# Shaping an antibody Fv against a charged helix of Cas2

This site on the bacterial CRISPR-associated endoribonuclease Cas2 poses a problem of mixed chemistry. A helix and its neighbouring loops and strand set lysines and arginines beside acidic groups, a proline and aromatic rings. A binder has to pair with the charges while covering the nonpolar surface between them.

Target sequence: MGERRWYLVSYDVRDPKRWRKVYERVKGNAERVQFSVFRMYCTKTDLEQLRFDLAKLMTSEDDLLVIHLCPGCARRVVDTSTKTSWDEERKRIEIL

Starting Fv: VH: QVQLQESGPGLVKPSETLSLTCTVSGFLNEDDLLHWVRQAPGKGLEWLGVINLEELTQYNTPFTSRLTISVDTSKNQFSLKLSSVTAADTAVYYCARETVLYEYHWGQGTLVTVSS VL: EIVLTQSPDFQSVTPKEKVTITCRASQSVGTNLHWYQQKPDQSPKLLIKHASELLSGIPSRFSGSGSGTDFTLTINSLEAEDAATYYCQQLDDDEDTFGQGTKLEIK

The predicted pose of the binder on its target:
Amino acid sequence: MGERRWYLVSYDVRDPKRWRKVYERVKGNAERVQFSVFRMYCTKTDLEQLRFDLAKLMTSEDDLLVIHLCPGCARRVVDTSTKTSWDEERKRIEIL
Amino acid sequence: QVQLQESGPGLVKPSETLSLTCTVSGFLNEDDLLHWVRQAPGKGLEWLGVINLEELTQYNTPFTSRLTISVDTSKNQFSLKLSSVTAADTAVYYCARETVLYEYHWGQGTLVTVSS
Amino acid sequence: EIVLTQSPDFQSVTPKEKVTITCRASQSVGTNLHWYQQKPDQSPKLLIKHASELLSGIPSRFSGSGSGTDFTLTINSLEAEDAATYYCQQLDDDEDTFGQGTKLEIK
């Protein structure tokens, strides 16, 4: 039941086979914004599960960046690559 | 079935650069891996290297100083360049596409002979 | 570097016999090992993936087993069309590796 937030997830993986494993795991849980950059509207528990899964796939030469966006910050994101607002999932909750 | 076709010169002189292109018919997925493998006459398969659509590469260690693999997604092609060739580089060269199912889909191979 | 060593290098076989080919890895590859069949002047053909998963369209006389470092390809009741060279391939690390091959010929 945790509160849902937008997270930006970005990775830099240096091996093509390892890159594919990371890409497949992230793609199944998040929406692509641009190359190796994804957004995820989820609970903290869901995010931590993804981070745990990625840590098992990545090595010390790889990098993972995760940004937790508060609702006000999410509304200020400039994103020219998607047609979908960064706040649509939050409005679904408000209508209930 | 995805089809791959190797192309390039069948004869290369010693000390020159061997250059091959693989054309992939059909759609390349973002997570495909594109491999080169060779087989000297009467010998086994030797993996050379791999590239993905982000141009990340991994090469078989003995070849790191001589081998370059590249990809041109606009043409559905990827290429191999092997510099400073000798007779030991005479082989059938295969390209292959590896899907997320860990299955190589092979081209038919092209013989490259290194000879004066 | 993971080295795959196959045994035997060569075997002359009689139809309907059981044939066993082994592949040993220099370090564990889990089950990330494939078996290929290659006939003269043809590209390798995948028979078994992940040590034991028989691909669709491959005759049931083929089977694979093993995990870790020791793997076996078995042909139960060899047929004449099975004369070929067989390779194991590991996909566990950053570089792929093939075994040196096992050639089967018909007596």
């Amino acid at each position: 039941m945790g509160e849902r937030r937008w997270y930006l997830v970005s990775y830099d993986v240096r091996d093509p086979k390892r890159w594919r494993k990371v890409y497949e795991r992230v793609k199944g849980n998040a929406e692509r914004v641009q190359f190796s950059v994804f957004r995820m509207y989820c609970t903290k528990t869901d995010l931590e599960q993804l981070r745990f899964d990625l840590a098992k796939l990545m090595t010390s030469e790889d990098d993972l960046l995760v940004i937790h966006l508060c609702p006000g910050c999410a509304r200020r994101v400039v994103d020219t690559s998607t047609k979908t607002s960064w706040d649509e999932e939050r409005k679904r909750i408000e209508i209930l | 079935q995805v089809q791959l076709q190797e192309s390039g010169p069948g004869l290369v002189k010693p000390s020159e650069t061997l250059s091959l292109t693989c054309t992939v018919s059909g759609f390349l997925n973002e997570d495909d891996l594109l491999h080169w493998v060779r087989q000297a006459p009467g010998k086994g398969l030797e993996w050379l290297g791999v590239i993905n659509l982000e141009e990340l590469t991994q090469y078989n260690t003995p070849f790191t100083s001589r081998l370059t693999i590249s990809v041109d997604t606009s043409k559905n092609q990827f290429s191999l360049k092997l510099s400073s060739v000798t007779a030991a580089d005479t082989a059938v060269y295969y390209c292959a596409r590896e899907t997320v199912l860990y299955e190589y889909h092979w081209g038919q191979g092209t013989l490259v002979t290194v000879s004066s | 570097e993971i080295v795959l060593t196959q045994s035997p290098d060569f075997q002359s076989v009689t139809p309907k016999e059981k044939v066993t080919i082994t592949c040993r890895a220099s370090q564990s590859v889990g089950t990330n090992l494939h078996w290929y069949q290659q006939k003269p002047d043809q590209s390798p053909k995948l028979l078994i993936k992940h040590a034991s998963e028989l691909l669709s369209g491959i005759p049931s006389r083929f089977s694979g087993s093993g995990s870790g470092t020791d793997f076996t390809l078995t042909i139960n009741s060899l047929e004449a069309e099975d004369a070929a060279t067989y390779y194991c391939q590991q996909l566990d690390d950053d570089e792929d590796t093939f075994g040196q091959g096992t050639k089967l010929e018909i007596k």

Nothing here is assayed: the structures and all effects on binding are a model's predictions. HC and LC mark the binder's heavy and light chains, numbered sequentially rather than by an antibody scheme.

At the start, HC Glu30, HC Glu98 and LC Asp96 form salt bridges with target Arg32, Arg20 and Lys17, respectively. HC CDR2 lies over target Pro16, Trp19 and Phe35.

## The side facing target Lys17 and Arg20

The first candidate, LC D93E, ranks lower than the starting design. LC Asp93 makes a backbone hydrogen bond with target Lys17, but the glutamate variant cannot be placed reliably, so its contacts offer no explanation. The aspartate stays.

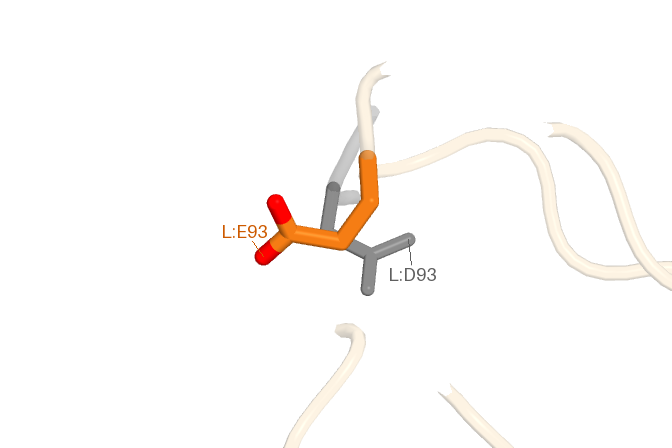
LC D93E, with the old side chain in gray and the new in orange; target residues, blue in the close-ups, are too distant to appear here. These views use one predicted model apiece and draw its polar contacts as dashes; a bond that most other predictions lack is treated as absent in the text.

With HC L33I, predicted binding is essentially unchanged. Leucine rests against target Pro16, Lys17 and Arg20, whereas isoleucine loses Pro16, and HC Glu54 gives up its hydrogen bond to target Trp19. The position seems to tolerate either branching pattern, and leucine is retained.

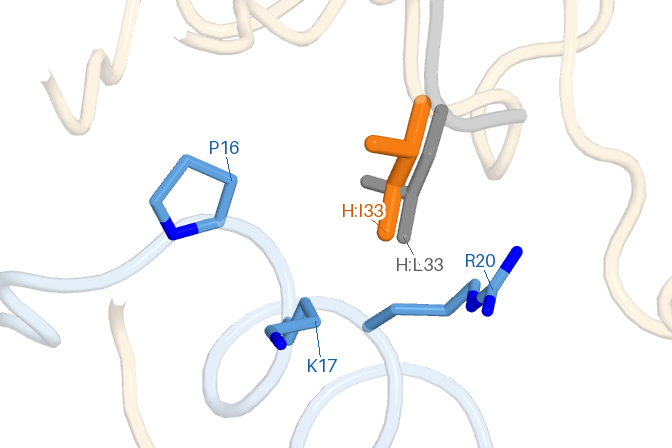
HC L33I beside target Pro16, Lys17 and Arg20.

LC D96Y also ranks level with the start. The salt bridge to target Lys17 gives way to tyrosine packing against that lysine. LC Glu95 gains a backbone hydrogen bond to it, while HC Leu33 loses contact with it and HC Asp31 with target Arg20. Gains and losses may cancel, and the change is not kept.

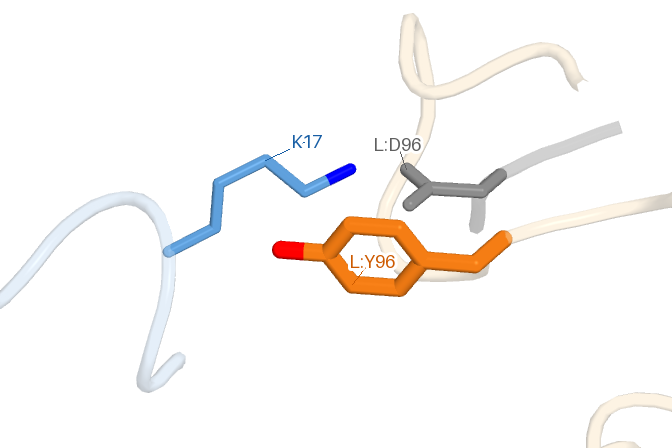
LC D96Y next to target Lys17.

Computed binding goes up sharply with HC E98D. Aspartate, shorter by a methylene, keeps the salt bridge and backbone hydrogen bond to target Arg20 but no longer packs against it. HC Tyr102 now does, which suggests that the shorter acid leaves room for the ring. Elsewhere, HC Glu30 reaches target Trp19, HC Glu54 loses its hydrogen bond to that tryptophan, and LC Glu95 gains a backbone hydrogen bond to target Lys17. This candidate becomes the best design so far.

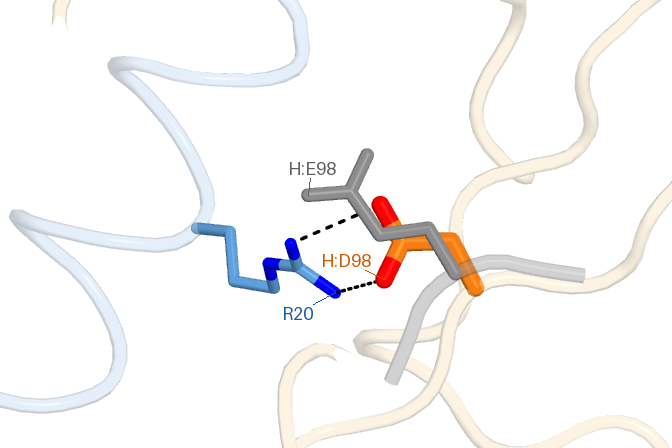
HC E98D with target Arg20.

## The aromatic patch and the ends of the helix

HC L56V, made on this new background, has weaker predicted binding and is dropped. Leucine spans target Arg14, Pro16 and Trp19, while valine trades the tryptophan for target Asp15. HC Glu30 also loses target Trp19, and HC Val50 replaces HC Asn52 against target Pro16. Poorer coverage of the tryptophan is a plausible cause, apparently not offset by new hydrogen bonding from HC Glu54 to target Ser36.

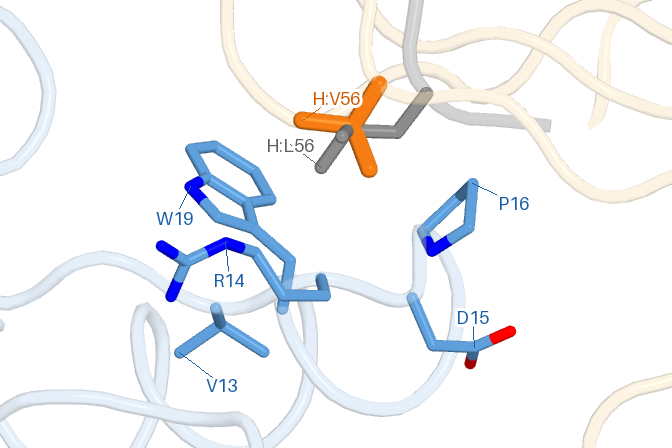
HC L56V among target Val13, Arg14, Asp15, Pro16 and Trp19.

The next candidate combines HC E54L with LC D94H, and its predicted affinity is higher. Where HC Glu54 lies against target Phe35 alone, leucine covers target Trp19 too, giving both rings a nonpolar neighbour. LC Asp94 has a salt bridge to target Arg18 but sits against the like-charged target Asp15. Histidine gives up both interactions and only grazes target Asp15 and Lys17, and the backbone bond from LC Glu95 to that lysine disappears. Better aromatic packing, less repulsion or both could be responsible, and the changes are carried forward together.

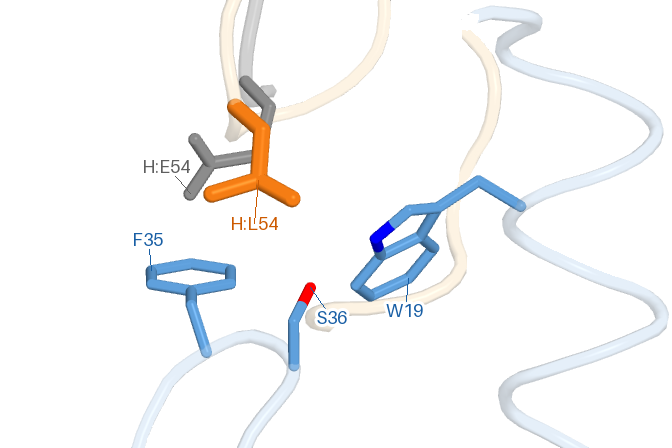
HC E54L near target Trp19, Phe35 and Ser36.

Pairing HC E30Q with HC Y102K sends computed binding far down. HC Gln30 has a hydrogen bond to target Arg32 in place of the salt bridge, and loses both the hydrogen bond to target Tyr23 and the contact with target Trp19. HC Tyr102 lies against target Arg20 and hydrogen-bonds to target Glu24, whereas lysine hardly reaches the arginine and shares its charge. New contacts from HC Asp31 and LC His94 do not appear to compensate. Either change could account for the fall, and neither is kept.

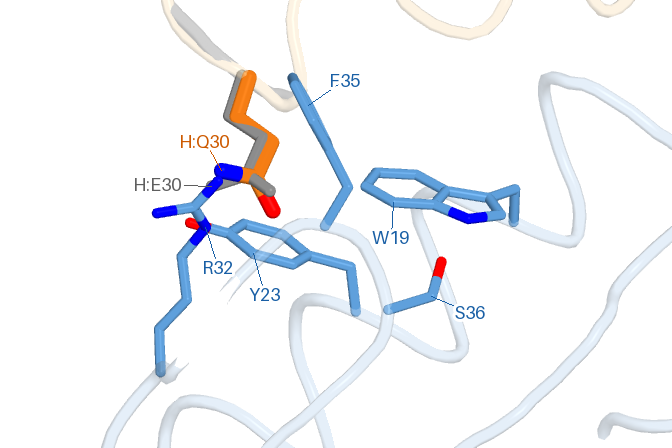
HC E30Q with target Trp19, Tyr23, Arg32, Phe35 and Ser36.

HC V100A ranks higher and becomes the best design so far. Valine and alanine both have only marginal contact with target Arg20 and Glu24. The visible difference is at HC Tyr102, which now packs against target Glu24. The benefit may therefore be indirect, with a smaller neighbour letting the tyrosine settle against the helix.

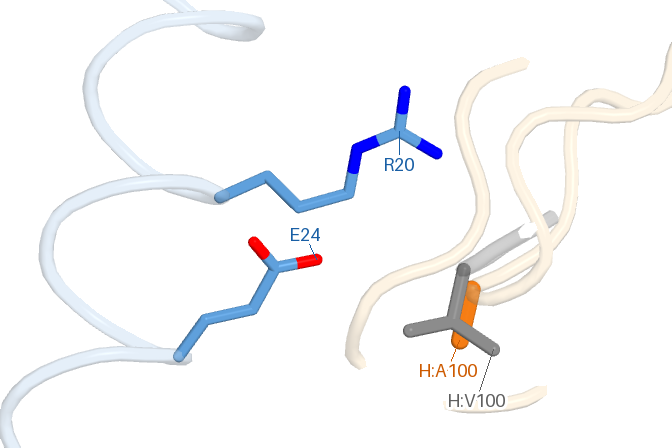
HC V100A opposite target Arg20 and Glu24.

For HC N52R together with HC D98N, predicted binding is much weaker. Beforehand, HC Asn52 touches target Pro16 and HC Asp98 pairs with target Arg20. The candidate has no dependable modelled arrangement, so any explanation rests on chemistry alone: it removes the acid from a salt bridge and adds a bulky cation facing an already basic site. Both changes are discarded.

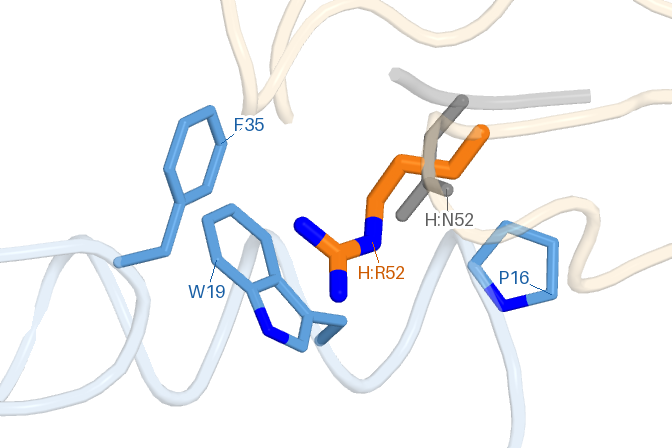
HC N52R, laid onto the earlier design's pose, with target Pro16, Trp19 and Phe35.

## The polar contacts of LC CDR3 and HC CDR2

LC D92E leaves predicted affinity about where it is. Aspartate makes a backbone hydrogen bond with target Lys21, while glutamate only brushes target Lys17 and Lys21. That bond seems to contribute little, though with no gain the aspartate remains.

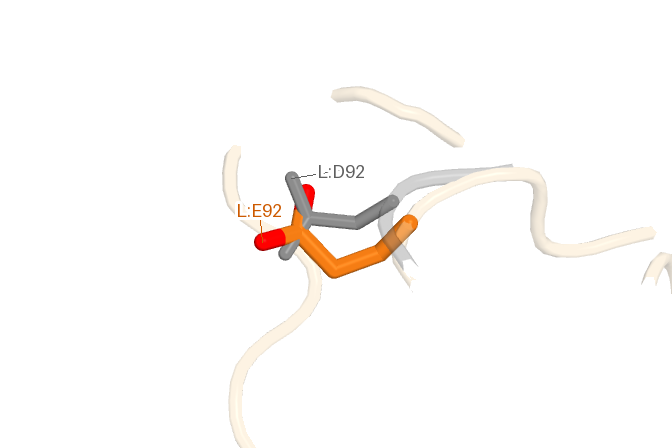
LC D92E, with no target residue near enough to be drawn.

HC Q58R ranks alongside the best design so far and is not adopted. A hydrogen bond to target Asp15 becomes a salt bridge, and packing against target Pro16 persists. The cost of taking water away from the charges, or the proximity of target Arg14, may offset the added attraction.

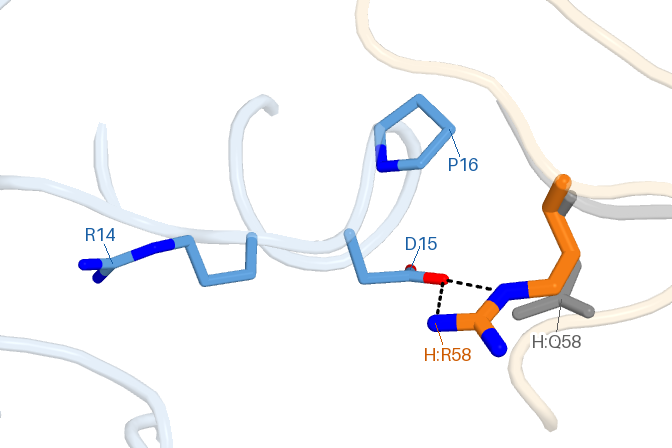
HC Q58R beside target Arg14, Asp15 and Pro16.

When LC D92P and LC E95M are made together, computed binding goes down. LC Pro92 has a backbone hydrogen bond with target Lys17 instead of Lys21, and LC Met95 loses even the glutamate's faint contact with target Lys17. LC His94 gains a backbone bond to that lysine as LC Leu91 loses its own, and HC Tyr102 stops packing against target Glu24. Proline's rigidity may reshape the loop, but its effect cannot be separated from methionine's. The pair is set aside.

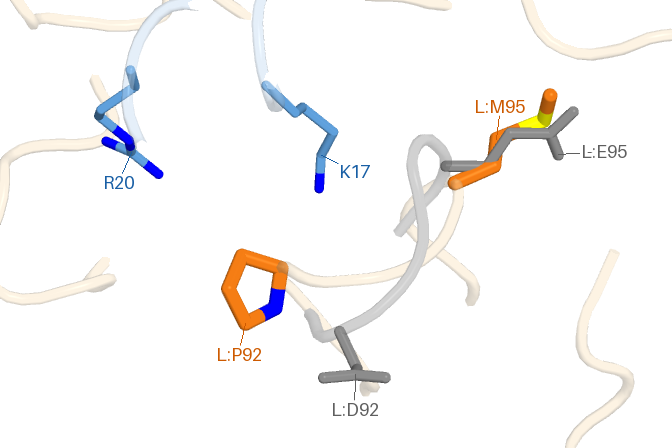
LC D92P and LC E95M with target Lys17 and Arg20.

## The HC loops over target Arg20 and Pro16

HC D98E restores the starting glutamate, and predicted affinity is lower. The salt bridge and backbone hydrogen bond to target Arg20 survive, and the longer side chain again lies along the arginine. HC Asp31 swaps its packing there for a backbone bond, while HC Tyr102 loses both its packing on the arginine and its hydrogen bond to target Glu24. This supports the inference that glutamate competes with the tyrosine for space. Aspartate stays.

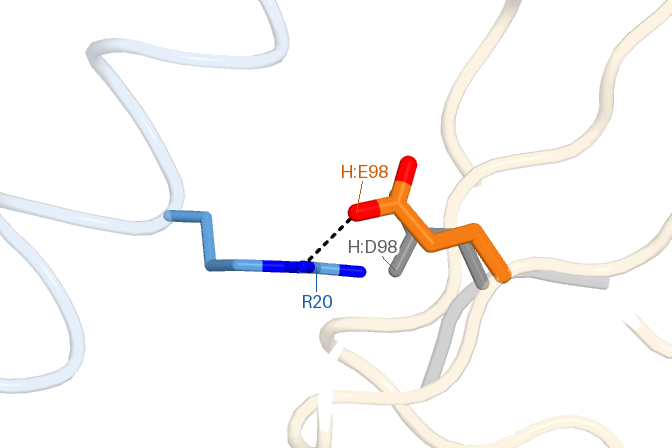
HC D98E against target Arg20.

The candidate carrying HC V50F and HC L54I ranks far lower and is dropped. Isoleucine touches target Trp19 and Phe35, as leucine does. HC Val50 scarcely meets target Pro16, whereas phenylalanine presses on both it and target Lys17. Meanwhile, HC Leu33 and HC Asn52 lose the proline, and HC Gln58 loses its hydrogen bond to target Asp15. Crowding by the new ring is a reasonable reading, although isoleucine's shape may also contribute.

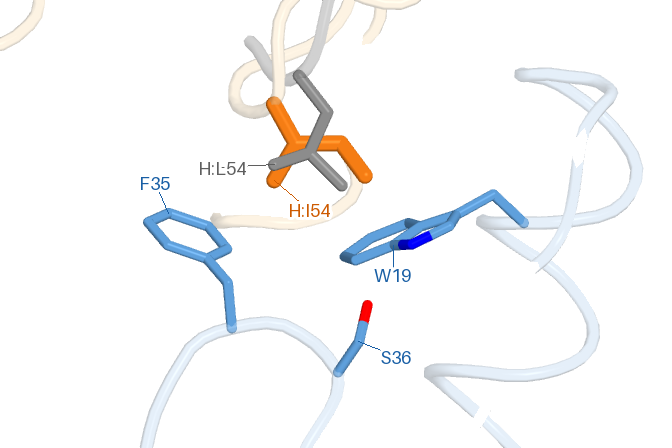
HC L54I near target Trp19, Phe35 and Ser36.

With HC Q58K, computed binding holds steady. Lysine keeps the contact with target Pro16 but not the hydrogen bond to target Asp15, which LC His94 now touches. Since glutamine, arginine and lysine fare alike, their shared packing may matter more than their polar tips. Glutamine is retained.

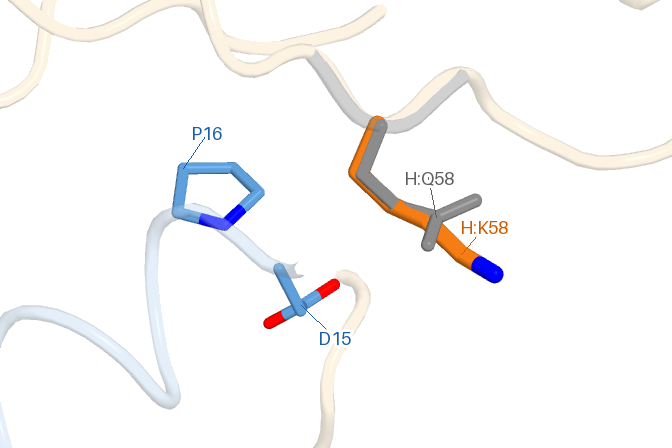
HC Q58K with target Asp15 and Pro16.

## The whole interface

The best design overall carries HC E54L, HC E98D, HC V100A and LC D94H. Its predicted binding is much stronger than that of the start, and its interface is modelled with confidence.

Final Fv: VH: QVQLQESGPGLVKPSETLSLTCTVSGFLNEDDLLHWVRQAPGKGLEWLGVINLLELTQYNTPFTSRLTISVDTSKNQFSLKLSSVTAADTAVYYCARDTALYEYHWGQGTLVTVSS VL: EIVLTQSPDFQSVTPKEKVTITCRASQSVGTNLHWYQQKPDQSPKLLIKHASELLSGIPSRFSGSGSGTDFTLTINSLEAEDAATYYCQQLDDHEDTFGQGTKLEIK

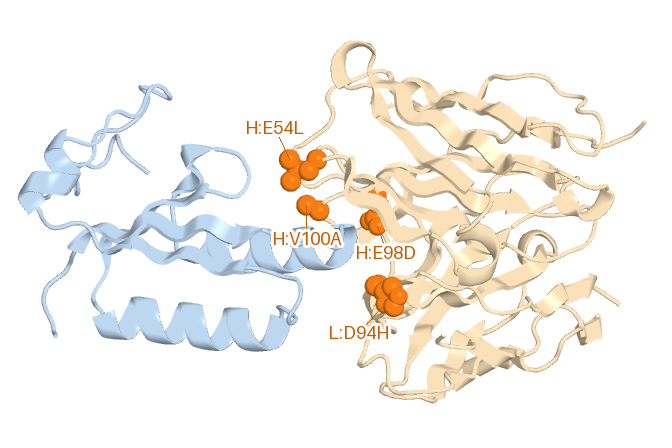
The final complex, with the target in pale blue, the binder in pale orange and side chains that differ from the start as orange spheres.

The predictions most clearly favor a short acid at HC 98 for target Arg20, accompanied by a small residue at HC 100 and a tyrosine at HC 102 that spans target Arg20 and Glu24. At HC 56 they prefer leucine, which reaches target Trp19, over valine. Paired changes point, less certainly, to leucine at HC 54 against the aromatic rings, glutamate at HC 30 for target Arg32, and a non-acidic residue at LC 94 near target Asp15.

LC CDR3 holds target Lys17 partly through backbone hydrogen bonds, with aspartate preferred to glutamate at LC 93. There is latitude for leucine or isoleucine at HC 33, a long amide or basic side chain at HC 58, either acid at LC 92, and aspartate or tyrosine at LC 96.

The predictions argue against lengthening HC 98 or shortening HC 56. On the evidence of paired changes only, they also discourage neutralizing HC 30 or HC 98, replacing HC Tyr102 with lysine, adding bulk at HC 50 or HC 52 near target Pro16, and putting proline at LC 92 with methionine at LC 95.